User: Here are the two sequences, each numbered sequentially along its chain.
Target: MSTLERAIVVATRAHEGQYDKGGAAYILHPLRVMMQVSTPEQRIVAVLHDVIEDTPLTLSDLAREGFTLKILAALLALSRRDGESYEDFVVRLGCDPLARTVKMADLADNSDLSRIACPGPADLARLARYRQASAYLQALA
Starting antibody, heavy chain then light chain: VH: EVKLVESGPELKKPGETVKISCKASGFTFTHNFMNWVKQAPGKGLKWMGWIEAGYGYTTYADDFKGRFAFSLETSASTAYLQINNLKNEDTATYFCARVEYTEEYMDYWGQGTTLTVSS VL: DIVMTQAPATLSVTPGDRVSLSCRASQSVYNYLYWYQQKSHESPRLLLKYVSTLVSGIPSRFSGSGSGSDFTLTINSVEPEDVGMYYCQNSYTAFPTFGGGTKLEIK

Modelled complex:
């Protein structure tokens, strides 16, 4: 079974050269989300949660790194499917306790407007969606 | 009730191809890792790999890279094991086995498909 | 690459005996250890998950113990229907491995 340290290395290398909307290194987002959760499994899922969506790494690559099926399943739950509405995505991931916990921390980090210099209408619309998702997931907990 | 039903026995010659099916019912097919396990006559269980039923990601054990391919027919809730260029050593019973999301063990198994490869 | 070693290869017993089957991993697998039973001409079935958690429908005479790299399946009072093969399996990674099995037979 791979360690939290290995997960941090994998995520850091996979996100290298990526930046957020504020111009900061993208890896800082998964690291902040990781620091907002408590168990080793939650932290591993948190730091890896965008790797499948945002990098060339696949679930099979992560399996070869030695992560368990439970972690891999949570990472898939956190990955939006083609043609899936955002609302259906949130409902689906809410059924996985690991994914649910990590998503609430992810939404909290993504809702921080202080990292966006000039938020526009698209940013505010996205924030409203995140608030709805967070409320839904909190009600499940 | 959860069921995994595999296709019937196969008799083949070396060099041929076989495709074994595993039809699932009683659970959400796209929320599992479908594992394949080989058992040669008189031998133990040997894990071959899995296919993730929602996205089709595959992982193969080292001894089963190459001639072996996992696939899905999601609309029929069916997983497939294809073995190309059959060899006598492929003579075995092949099981499909489910690992449900959030779990890490094979809780339901197919009845097994017996494959005999002989000249 | 985790090797699971089971002993003995064959265990011959009398009904009513208390028996223990050994499973040793080549490295610690913590509690990611499962036991399966396979009767003749049948598929395997899960007996115990996470070392000691009995699966619903499995008789209470089956129990599991151990941690790390050394594990034991115990059958408190063997019944004739318990004849078969017993396999341990780890899920320490997404690449599970099985032990070689222990054959349980009646004298």
């Amino acid at each position: 079974m791979s360690t939290l340290e290995r997960a941090i290395v994998v995520a850091t290398r996979a996100h290298e050269g990526q930046y957020d909307k504020g111009g900061a290194a993208y890896i800082l987002h998964p690291l902040r989300v990781m620091m907002q959760v408590s168990t080793p499994e939650q932290r591993i899922v948190a730091v890896l949660h965008d790797v499948i969506e945002d990098t060339p790494l696949t679930l099979s690559d992560l399996a070869r790194e030695g992560f368990t099926l439970k972690i891999l399943a949570a990472l898939l739950a956190l990955s939006r499917r083609d043609g899936e509405s955002y609302e259906d995505f949130v409902v689906r991931l809410g059924c996985d306790p690991l994914a649910r916990t990590v998503k609430m921390a992810d939404l909290a980090d993504n809702s921080d407007l202080s990292r966006i210099a000039c938020p526009g209408p698209a940013d505010l619309a996205r924030l409203a969606r995140y608030r709805q998702a967070s409320a839904y997931l909190q009600a499940l907990a | 009730e959860v069921k995994l039903v595999e296709s019937g026995p196969e008799l083949k010659k070396p060099g041929e191809t076989v495709k074994i099916s595993c039809k699932a019912s009683g659970f959400t097919f796209t929320h599992n890792f479908m594992n394949w396990v080989k058992q040669a006559p008189g031998k133990g269980l040997k894990w071959m790999g899995w296919i993730e039923a929602g996205y089709g990601y595959t992982t193969y054990a080292d001894d089963f890279k190459g001639r072996f391919a996992f696939s899905l027919e999601t609309s029929a809730s069916t997983a497939y094991l294809q073995i190309n260029n059959l060899k006598n050593e492929d003579t075995a019973t092949y099981f499909c086995a489910r690992v449900e999301y959030t779990e890490e063990y094979m809780d339901y198994w197919g009845q097994g498909t017996t494959l005999t490869v002989s000249s | 690459d985790i090797v699971m070693t089971q002993a003995p290869a064959t265990l011959s017993v009398t009904p009513g005996d208390r028996v223990s089957l050994s499973c040793r991993a080549s490295q610690s697998v913590y509690n990611y250890l499962y036991w399966y039973q396979q009767k003749s001409h049948e598929s395997p079935r899960l007996l115990l998950k996470y070392v000691s958690t009995l699966v619903s429908g499995i008789p209470s005479r089956f129990s599991g113990s151990g941690s790390g790299s050394d594990f034991t399946l115990t059958i408190n009072s063997v019944e004739p229907e318990d004849v078969g093969m017993y396999y341990c399996q780890n899920s320490y990674t997404a690449f599970p491995t099985f032990g070689g099995g222990t054959k349980l037979e009646i004298k």
What is the target, and where does the antibody sit?

Model: The target is a bifunctional (p)ppGpp synthetase/pyrophosphohydrolase, or one domain of it. Every structure and ranking discussed here is computed by a structure prediction model; no assay has measured binding. In the model, the heavy chain covers a greasy helical patch on the target: Leu59, Ala63, Leu69, Leu72, Ala73 and Leu76. Arginines 64, 80, 81 and 92 lie around it. Heavy-chain Phe33, Trp50 and Tyr57 fill the patch, while the light chain reaches target Met1, Ala63, Arg64, Gly66 and Phe67.

User: Take heavy-chain tyrosine 55 to arginine, in CDR-H2, with light-chain tyrosine 32 to threonine, in CDR-L1. How does that mutant fare?

Model: It ranks level with the template, which stays as it is. Tyr55 packs on target Leu76 and Arg81 and hydrogen-bonds to the backbone of Ser79. Arg55 gives up the packing but hydrogen-bonds to the backbone of Ser79 and Arg80. Light-chain Tyr32 packs on target Met1, and Thr32 has no lasting contact. Polar contacts may offset the lost packing, though the pair can't show each mutation's share.

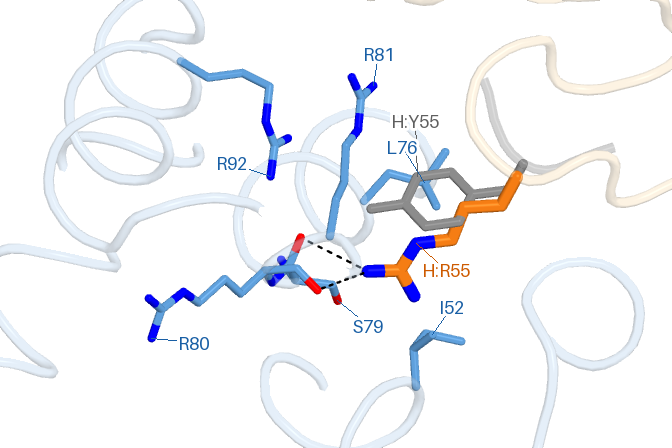
Heavy-chain tyrosine 55 to arginine, with the old side chain in gray, the new one in orange and target residues including Leu76, Ser79 and Arg81 in blue. In every panel, a dashed line is a polar contact in that particular model; some don't hold up in repeat predictions, and the text doesn't count them.

User: Next, heavy-chain glutamate 52 to isoleucine, in CDR-H2, and light-chain phenylalanine 95 to valine, in CDR-L3?

Model: This mutant ranks far lower, so the template stands. Glu52 packs on target Leu59 and Leu76, and light-chain Phe95 on Ala63 and Arg64. The model can't place the mutant reliably, so there are no new contacts to compare. Valine's smaller, non-aromatic side chain may fill less space at 95, but the two mutations can't be separated.

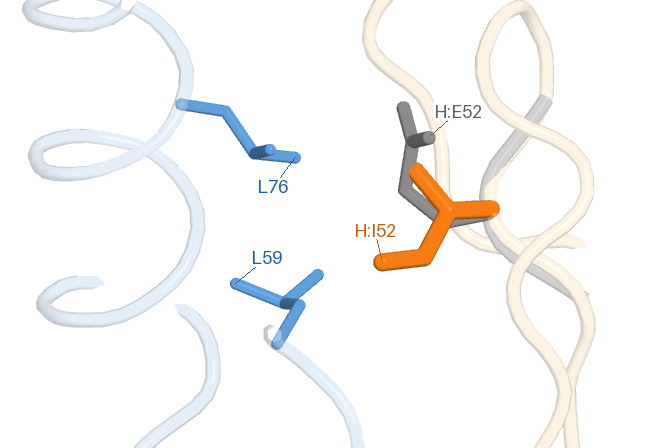
Heavy-chain glutamate 52 to isoleucine, laid onto the template's pose, near target Leu59 and Leu76.

User: What about heavy-chain histidine 31 to asparagine, in CDR-H1?

Model: The ranking hardly moves, and His31 stays in the template. His31 only grazes target Arg81 and Arg92. Asn31 forms a hydrogen bond to Arg81, and heavy-chain Thr102 now packs on Asp96. A small polar side chain suits this charged edge, but the extra contacts bring no predicted gain, and the model doesn't show why.

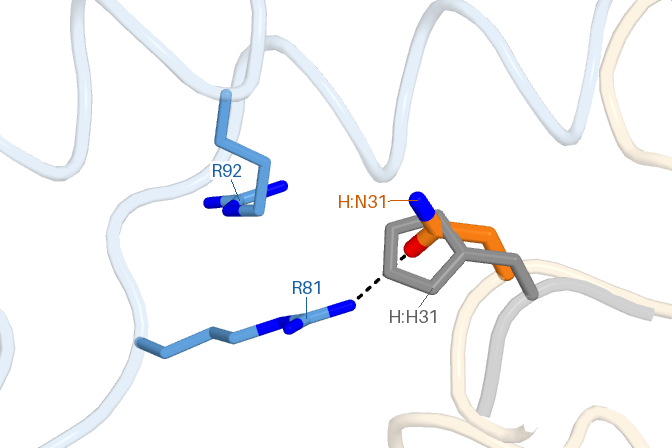
Heavy-chain histidine 31 to asparagine, beside target Arg81 and Arg92.

User: And heavy-chain threonine 59 to histidine, at the end of CDR-H2?

Model: Again there is no real change in rank, and Thr59 is kept. It has only slight contact with target Ser60 and Ala63, and His59 has no steady contact at all. Elsewhere, heavy-chain His31 now packs on Arg92, while Trp50 loses its packing on Leu72. With so little contact to lose at 59, a neutral result is plausible.

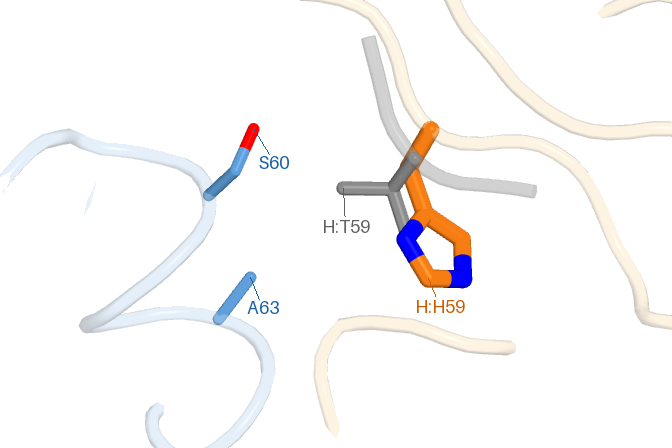
Heavy-chain threonine 59 to histidine, near target Ser60 and Ala63.

User: Now two CDR-L3 mutations together: light-chain tyrosine 92 to glycine and alanine 94 to phenylalanine?

Model: That mutant ranks far lower and is dropped. Gly92 keeps the backbone-to-backbone hydrogen bond with target Met1 but loses tyrosine's packing there. Ala94 packs on Ala63 and Leu69 and shares a backbone hydrogen bond with Phe67; Phe94 merely brushes Arg64. Light-chain Thr93 also loses its packing on Gly66. The larger side chain at 94 may not fit, but glycine 92 could share the blame.

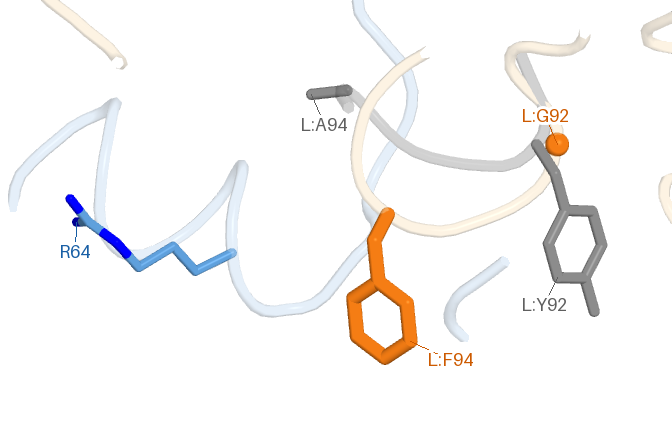
Light-chain tyrosine 92 to glycine and alanine 94 to phenylalanine, with the template laid onto the mutant's pose near target Arg64.

User: Back to heavy-chain position 59: threonine to valine?

Model: This one ranks higher, and Val59 joins the template. Thr59 has only light contact with target Ser60 and Ala63, whereas Val59 packs on Ser60. Valine is close to threonine in size but fully nonpolar, which probably favors packing here. Because the mutation is made alone, the predicted gain belongs to it.

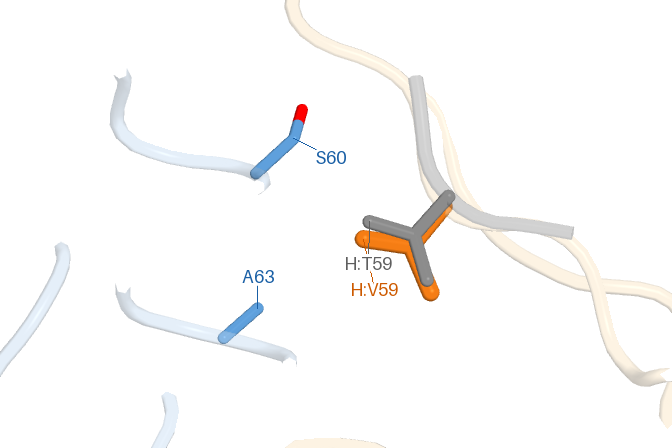
Heavy-chain threonine 59 to valine, near target Ser60 and Ala63.

User: On that template, how about light-chain alanine 94 to tyrosine with phenylalanine 95 to tryptophan, both in CDR-L3?

Model: The mutant ranks far lower, and both original residues stay. Ala94 packs on target Ala63 and Leu69 and holds the backbone hydrogen bond with Phe67; Phe95 packs on Ala63 and Arg64. The model settles on no trustworthy placement for the mutant. Both new side chains are larger, so crowding is a reasonable guess, but which one matters more is unknown.

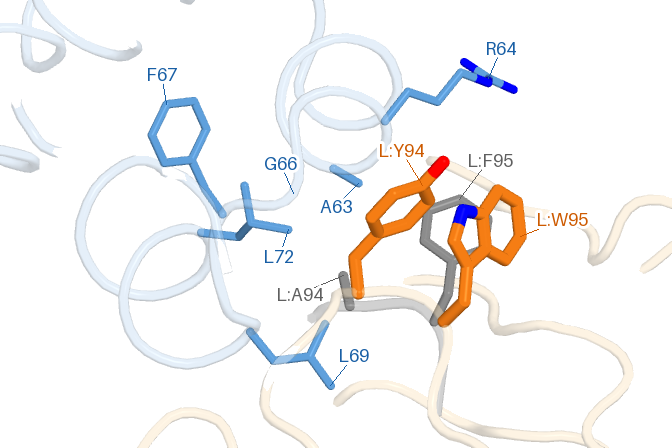
Light-chain alanine 94 to tyrosine and phenylalanine 95 to tryptophan, near target Ala63, Arg64 and Phe67.

User: And two in CDR-H2: heavy-chain tyrosine 55 to phenylalanine and threonine 58 to asparagine?

Model: The pair ranks higher, so Phe55 and Asn58 enter the template. Tyr55 packs on target Leu76 and Arg81; Phe55 keeps both contacts and adds Ser79. Residue 58 holds its backbone hydrogen bond to Ser60 through the change. Nearby, heavy-chain Thr30 gains a backbone hydrogen bond to Arg81, His31 packs on Arg92, and Phe33 trades Leu59 for Leu72. A nonpolar ring plausibly suits Leu76, but the two mutations share the credit.

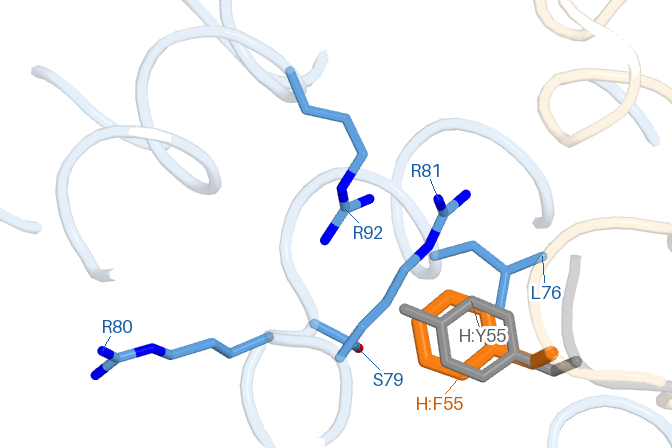
Heavy-chain tyrosine 55 to phenylalanine, near target Leu76, Ser79 and Arg81.

User: What does heavy-chain phenylalanine 33 to leucine do, in CDR-H1?

Model: It ranks far lower, and Phe33 remains. In the template, Phe33 packs on target Leu69, Leu72 and Ala73, in the middle of the greasy patch. With Leu33 the model finds no dependable pose. Leucine is also nonpolar but smaller and without a ring, so the site probably needs the aromatic bulk. This mutation is tested alone, which makes the inference firmer.

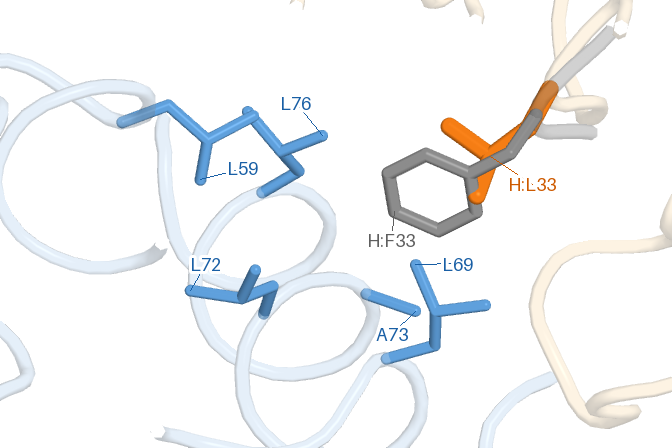
Heavy-chain phenylalanine 33 to leucine, near target Leu69, Leu72 and Ala73.

User: Heavy-chain tyrosine 57 to leucine, in CDR-H2, with light-chain tyrosine 92 to methionine, in CDR-L3?

Model: Far lower again; neither mutation is kept. Tyr57 packs on target Thr58, Leu59 and Leu76, but Leu57 reaches only Leu59. Met92 still packs on Met1, as Tyr92 does. Around them, heavy-chain Trp50 loses Ala63 and Asn58 loses its backbone hydrogen bond to Ser60. The smaller side chain at 57 may leave the patch poorly covered, though methionine's part isn't isolated.

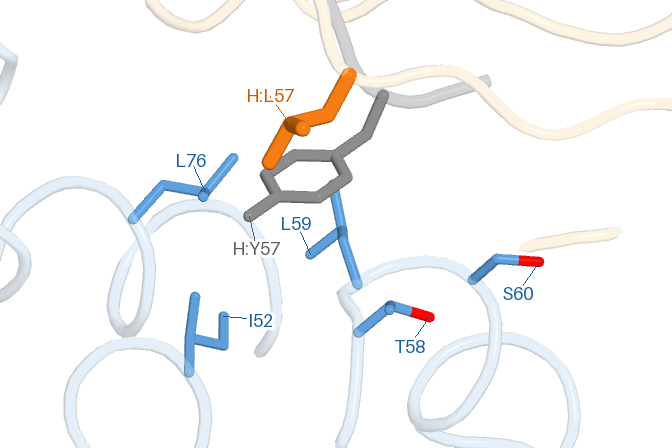
Heavy-chain tyrosine 57 to leucine, near target Thr58, Leu59 and Leu76.

User: Then heavy-chain phenylalanine 33 to valine with glutamate 104 to glutamine, in CDR-H3?

Model: This mutant ranks far lower, and the template is unchanged. Phe33 packs as before on target Leu69, Leu72 and Ala73. Glu104 packs on Lys70 but also sits near Glu41, which has the same charge. The mutant has no reliable pose. Valine, like leucine, lacks the ring and bulk of phenylalanine, which may account for the drop; what glutamine 104 does alone is unknown.

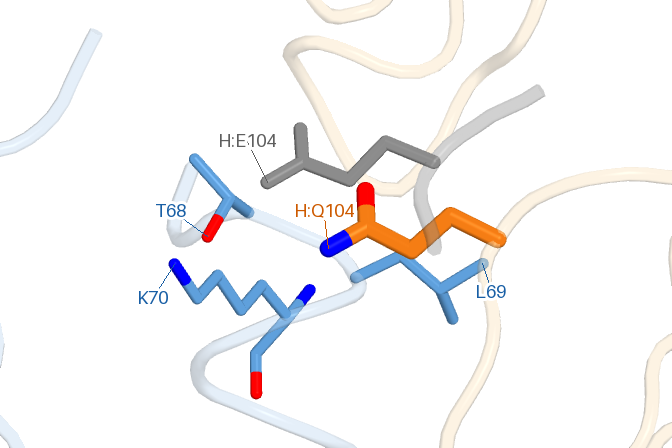
Heavy-chain glutamate 104 to glutamine, near target Thr68, Leu69 and Lys70.

User: On the light chain, tyrosine 32 to leucine, in CDR-L1, and tyrosine 92 to glutamate, in CDR-L3?

Model: Together they rank higher, and Leu32 and Glu92 are carried forward. Tyr32 packs on target Met1, while Leu32 has only faint contact with Met1 and Thr68. Glu92 packs on Met1 as Tyr92 did and adds a hydrogen bond to its backbone. Light-chain Tyr30 now packs on Met1 too, and heavy-chain Glu104 hydrogen-bonds to the backbone of Leu69 and is no longer close to Glu41. Glutamate's polar group likely helps at 92, but the pair isn't separated.

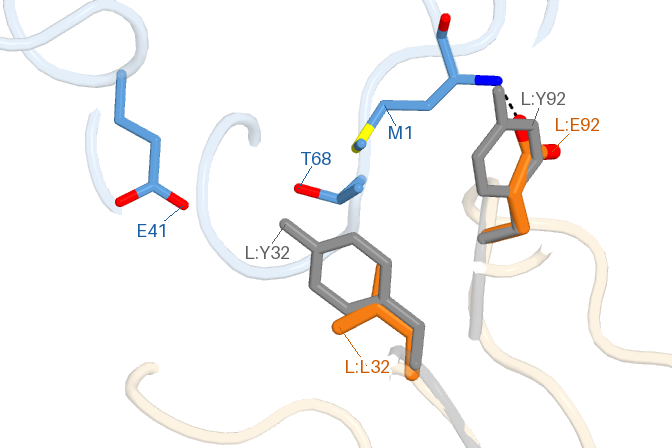
Light-chain tyrosine 32 to leucine and tyrosine 92 to glutamate, near target Met1, Glu41 and Thr68.

User: How about light-chain threonine 93 to phenylalanine, in CDR-L3?

Model: It ranks far lower, so Thr93 stays. Both residues pack on target Gly66, but with Phe93 the neighboring Ala94 loses its backbone hydrogen bond with Phe67. A much bulkier side chain may push the loop out of place. As a single mutation, it carries the predicted loss by itself.

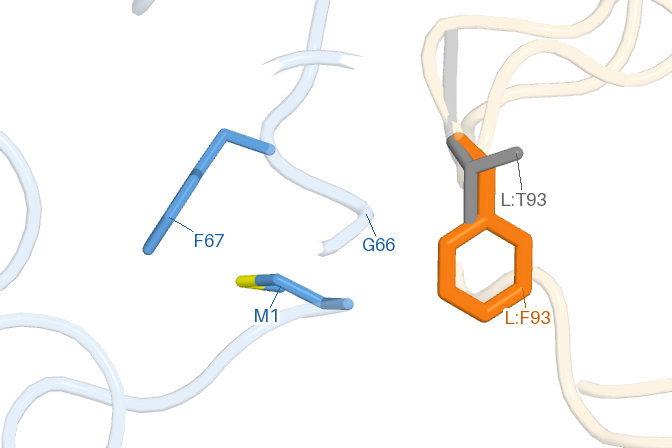
Light-chain threonine 93 to phenylalanine, near target Met1, Gly66 and Phe67.

User: Heavy-chain phenylalanine 33 to leucine again, now with threonine 102 to histidine, in CDR-H3?

Model: The pair ranks far lower and is not kept. Phe33 still packs on target Leu69, Leu72 and Ala73, while Thr102 makes only slight contact with Asp96. No confident placement emerges for the mutant. Leucine 33 gave a similar drop alone, so the missing ring could explain this one; histidine 102 remains unjudged.

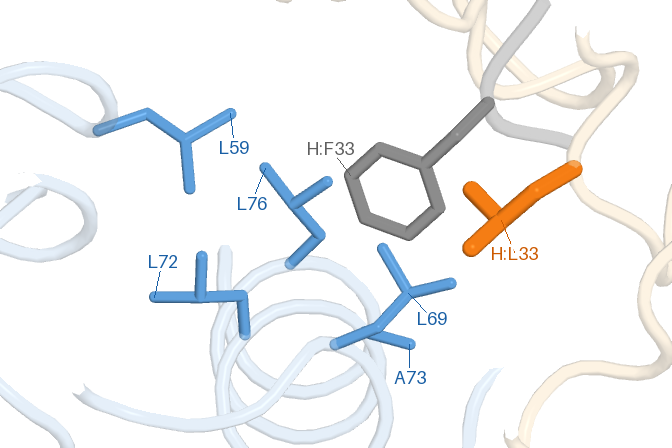
Heavy-chain phenylalanine 33 to leucine, from the mutant that also carries histidine 102, near target Leu69, Leu72 and Ala73.

User: And the same leucine 33 with light-chain phenylalanine 95 to tyrosine, in CDR-L3?

Model: That also ranks far lower, leaving the template intact. Besides the Phe33 contacts, the template has Phe95 packing on target Ala63 and Arg64. The mutant's pose is too uncertain to read. Losing the aromatic ring at 33 may again be enough, so this says little about tyrosine 95.

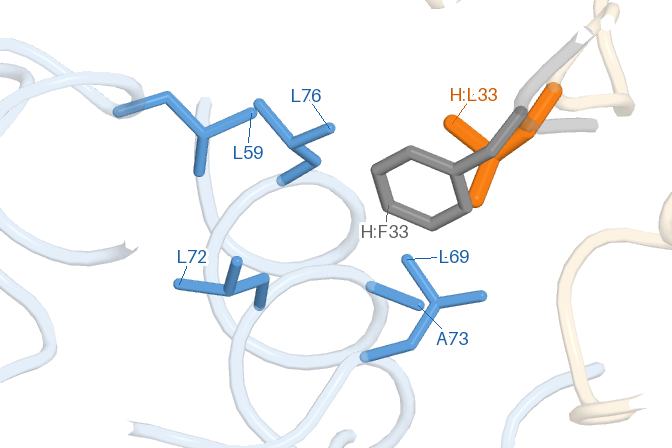
Heavy-chain phenylalanine 33 to leucine, from the mutant that also carries light-chain tyrosine 95, near target Leu69, Leu72 and Ala73.

User: Heavy-chain glycine 54 to glutamate with tyrosine 57 to lysine, both in CDR-H2?

Model: This mutant ranks far lower, and the template holds. Gly54 barely meets target Arg81; Glu54 forms salt bridges with Arg81 and Arg92, but lies near the like-charged Glu84. Lys57 packs only on Leu59, where Tyr57 also covers Thr58 and Leu76. The backbone hydrogen bonds of heavy-chain Thr30 to Arg81 and Asn58 to Ser60 disappear. A charged, non-aromatic lysine probably suits the greasy patch poorly, though glutamate 54 may contribute.

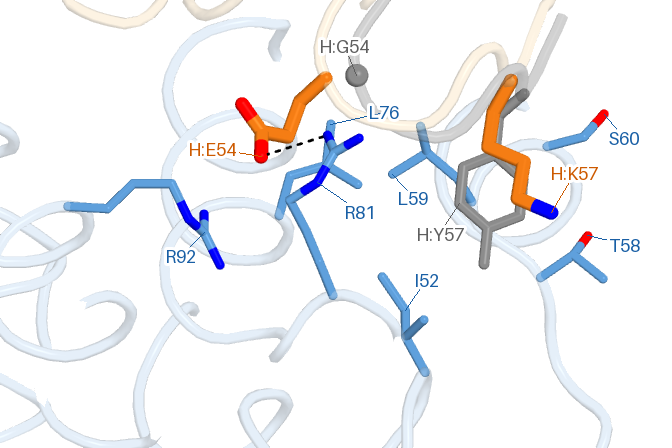
Heavy-chain glycine 54 to glutamate and tyrosine 57 to lysine, near target Leu59, Leu76, Arg81 and Arg92.

User: So which design is the overall best?

Model: It is the template carrying heavy-chain Phe55, Asn58 and Val59 with light-chain Leu32 and Glu92. It ranks far higher than the starting antibody, and the model is confident of its interface.
Final antibody, heavy chain then light chain: VH: EVKLVESGPELKKPGETVKISCKASGFTFTHNFMNWVKQAPGKGLKWMGWIEAGFGYNVYADDFKGRFAFSLETSASTAYLQINNLKNEDTATYFCARVEYTEEYMDYWGQGTTLTVSS VL: DIVMTQAPATLSVTPGDRVSLSCRASQSVYNLLYWYQQKSHESPRLLLKYVSTLVSGIPSRFSGSGSGSDFTLTINSVEPEDVGMYYCQNSETAFPTFGGGTKLEIK

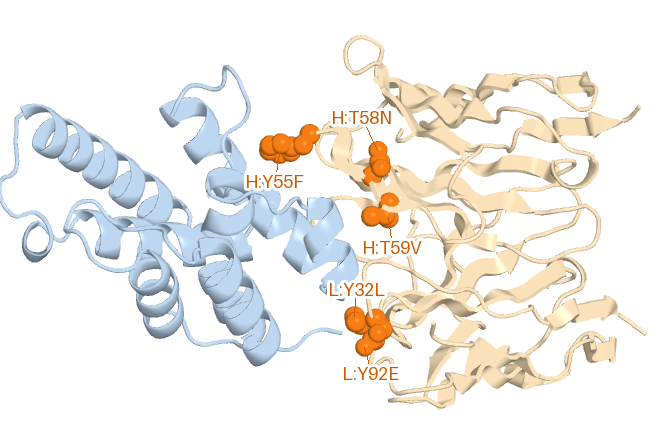
The whole final complex, with the target in pale blue, the antibody in pale orange and the side chains that differ from the start as orange spheres.

User: What does this target want from a binder?

Model: The predictions favor a heavy chain that fills the patch around Leu59, Leu69, Leu72, Ala73 and Leu76 with large, mostly aromatic side chains. Phe33 is the clearest case: leucine alone ranks far lower. Tyr57 looks similar, though leucine and lysine were tried there only alongside other mutations. At 55, phenylalanine is favored as part of a pair, while arginine, also paired, comes out level. At 59, small, nonpolar valine helps by itself and histidine doesn't.

On the light chain, the predictions favor keeping Thr93, since phenylalanine there is costly. Small Ala94 and aromatic Phe95 also look worth keeping, but their replacements came only in combinations. At 92, a side chain that both packs on Met1 and hydrogen-bonds to its backbone looks best; glutamate does so, with leucine 32 sharing the credit.

The things to avoid are shrinking Phe33, adding bulk at light-chain 93 and, less certainly, at 94, and trading Tyr57's broad packing for new charge contacts at the arginine edge. The separate effects of changing Glu52, Thr102 and Glu104 remain open.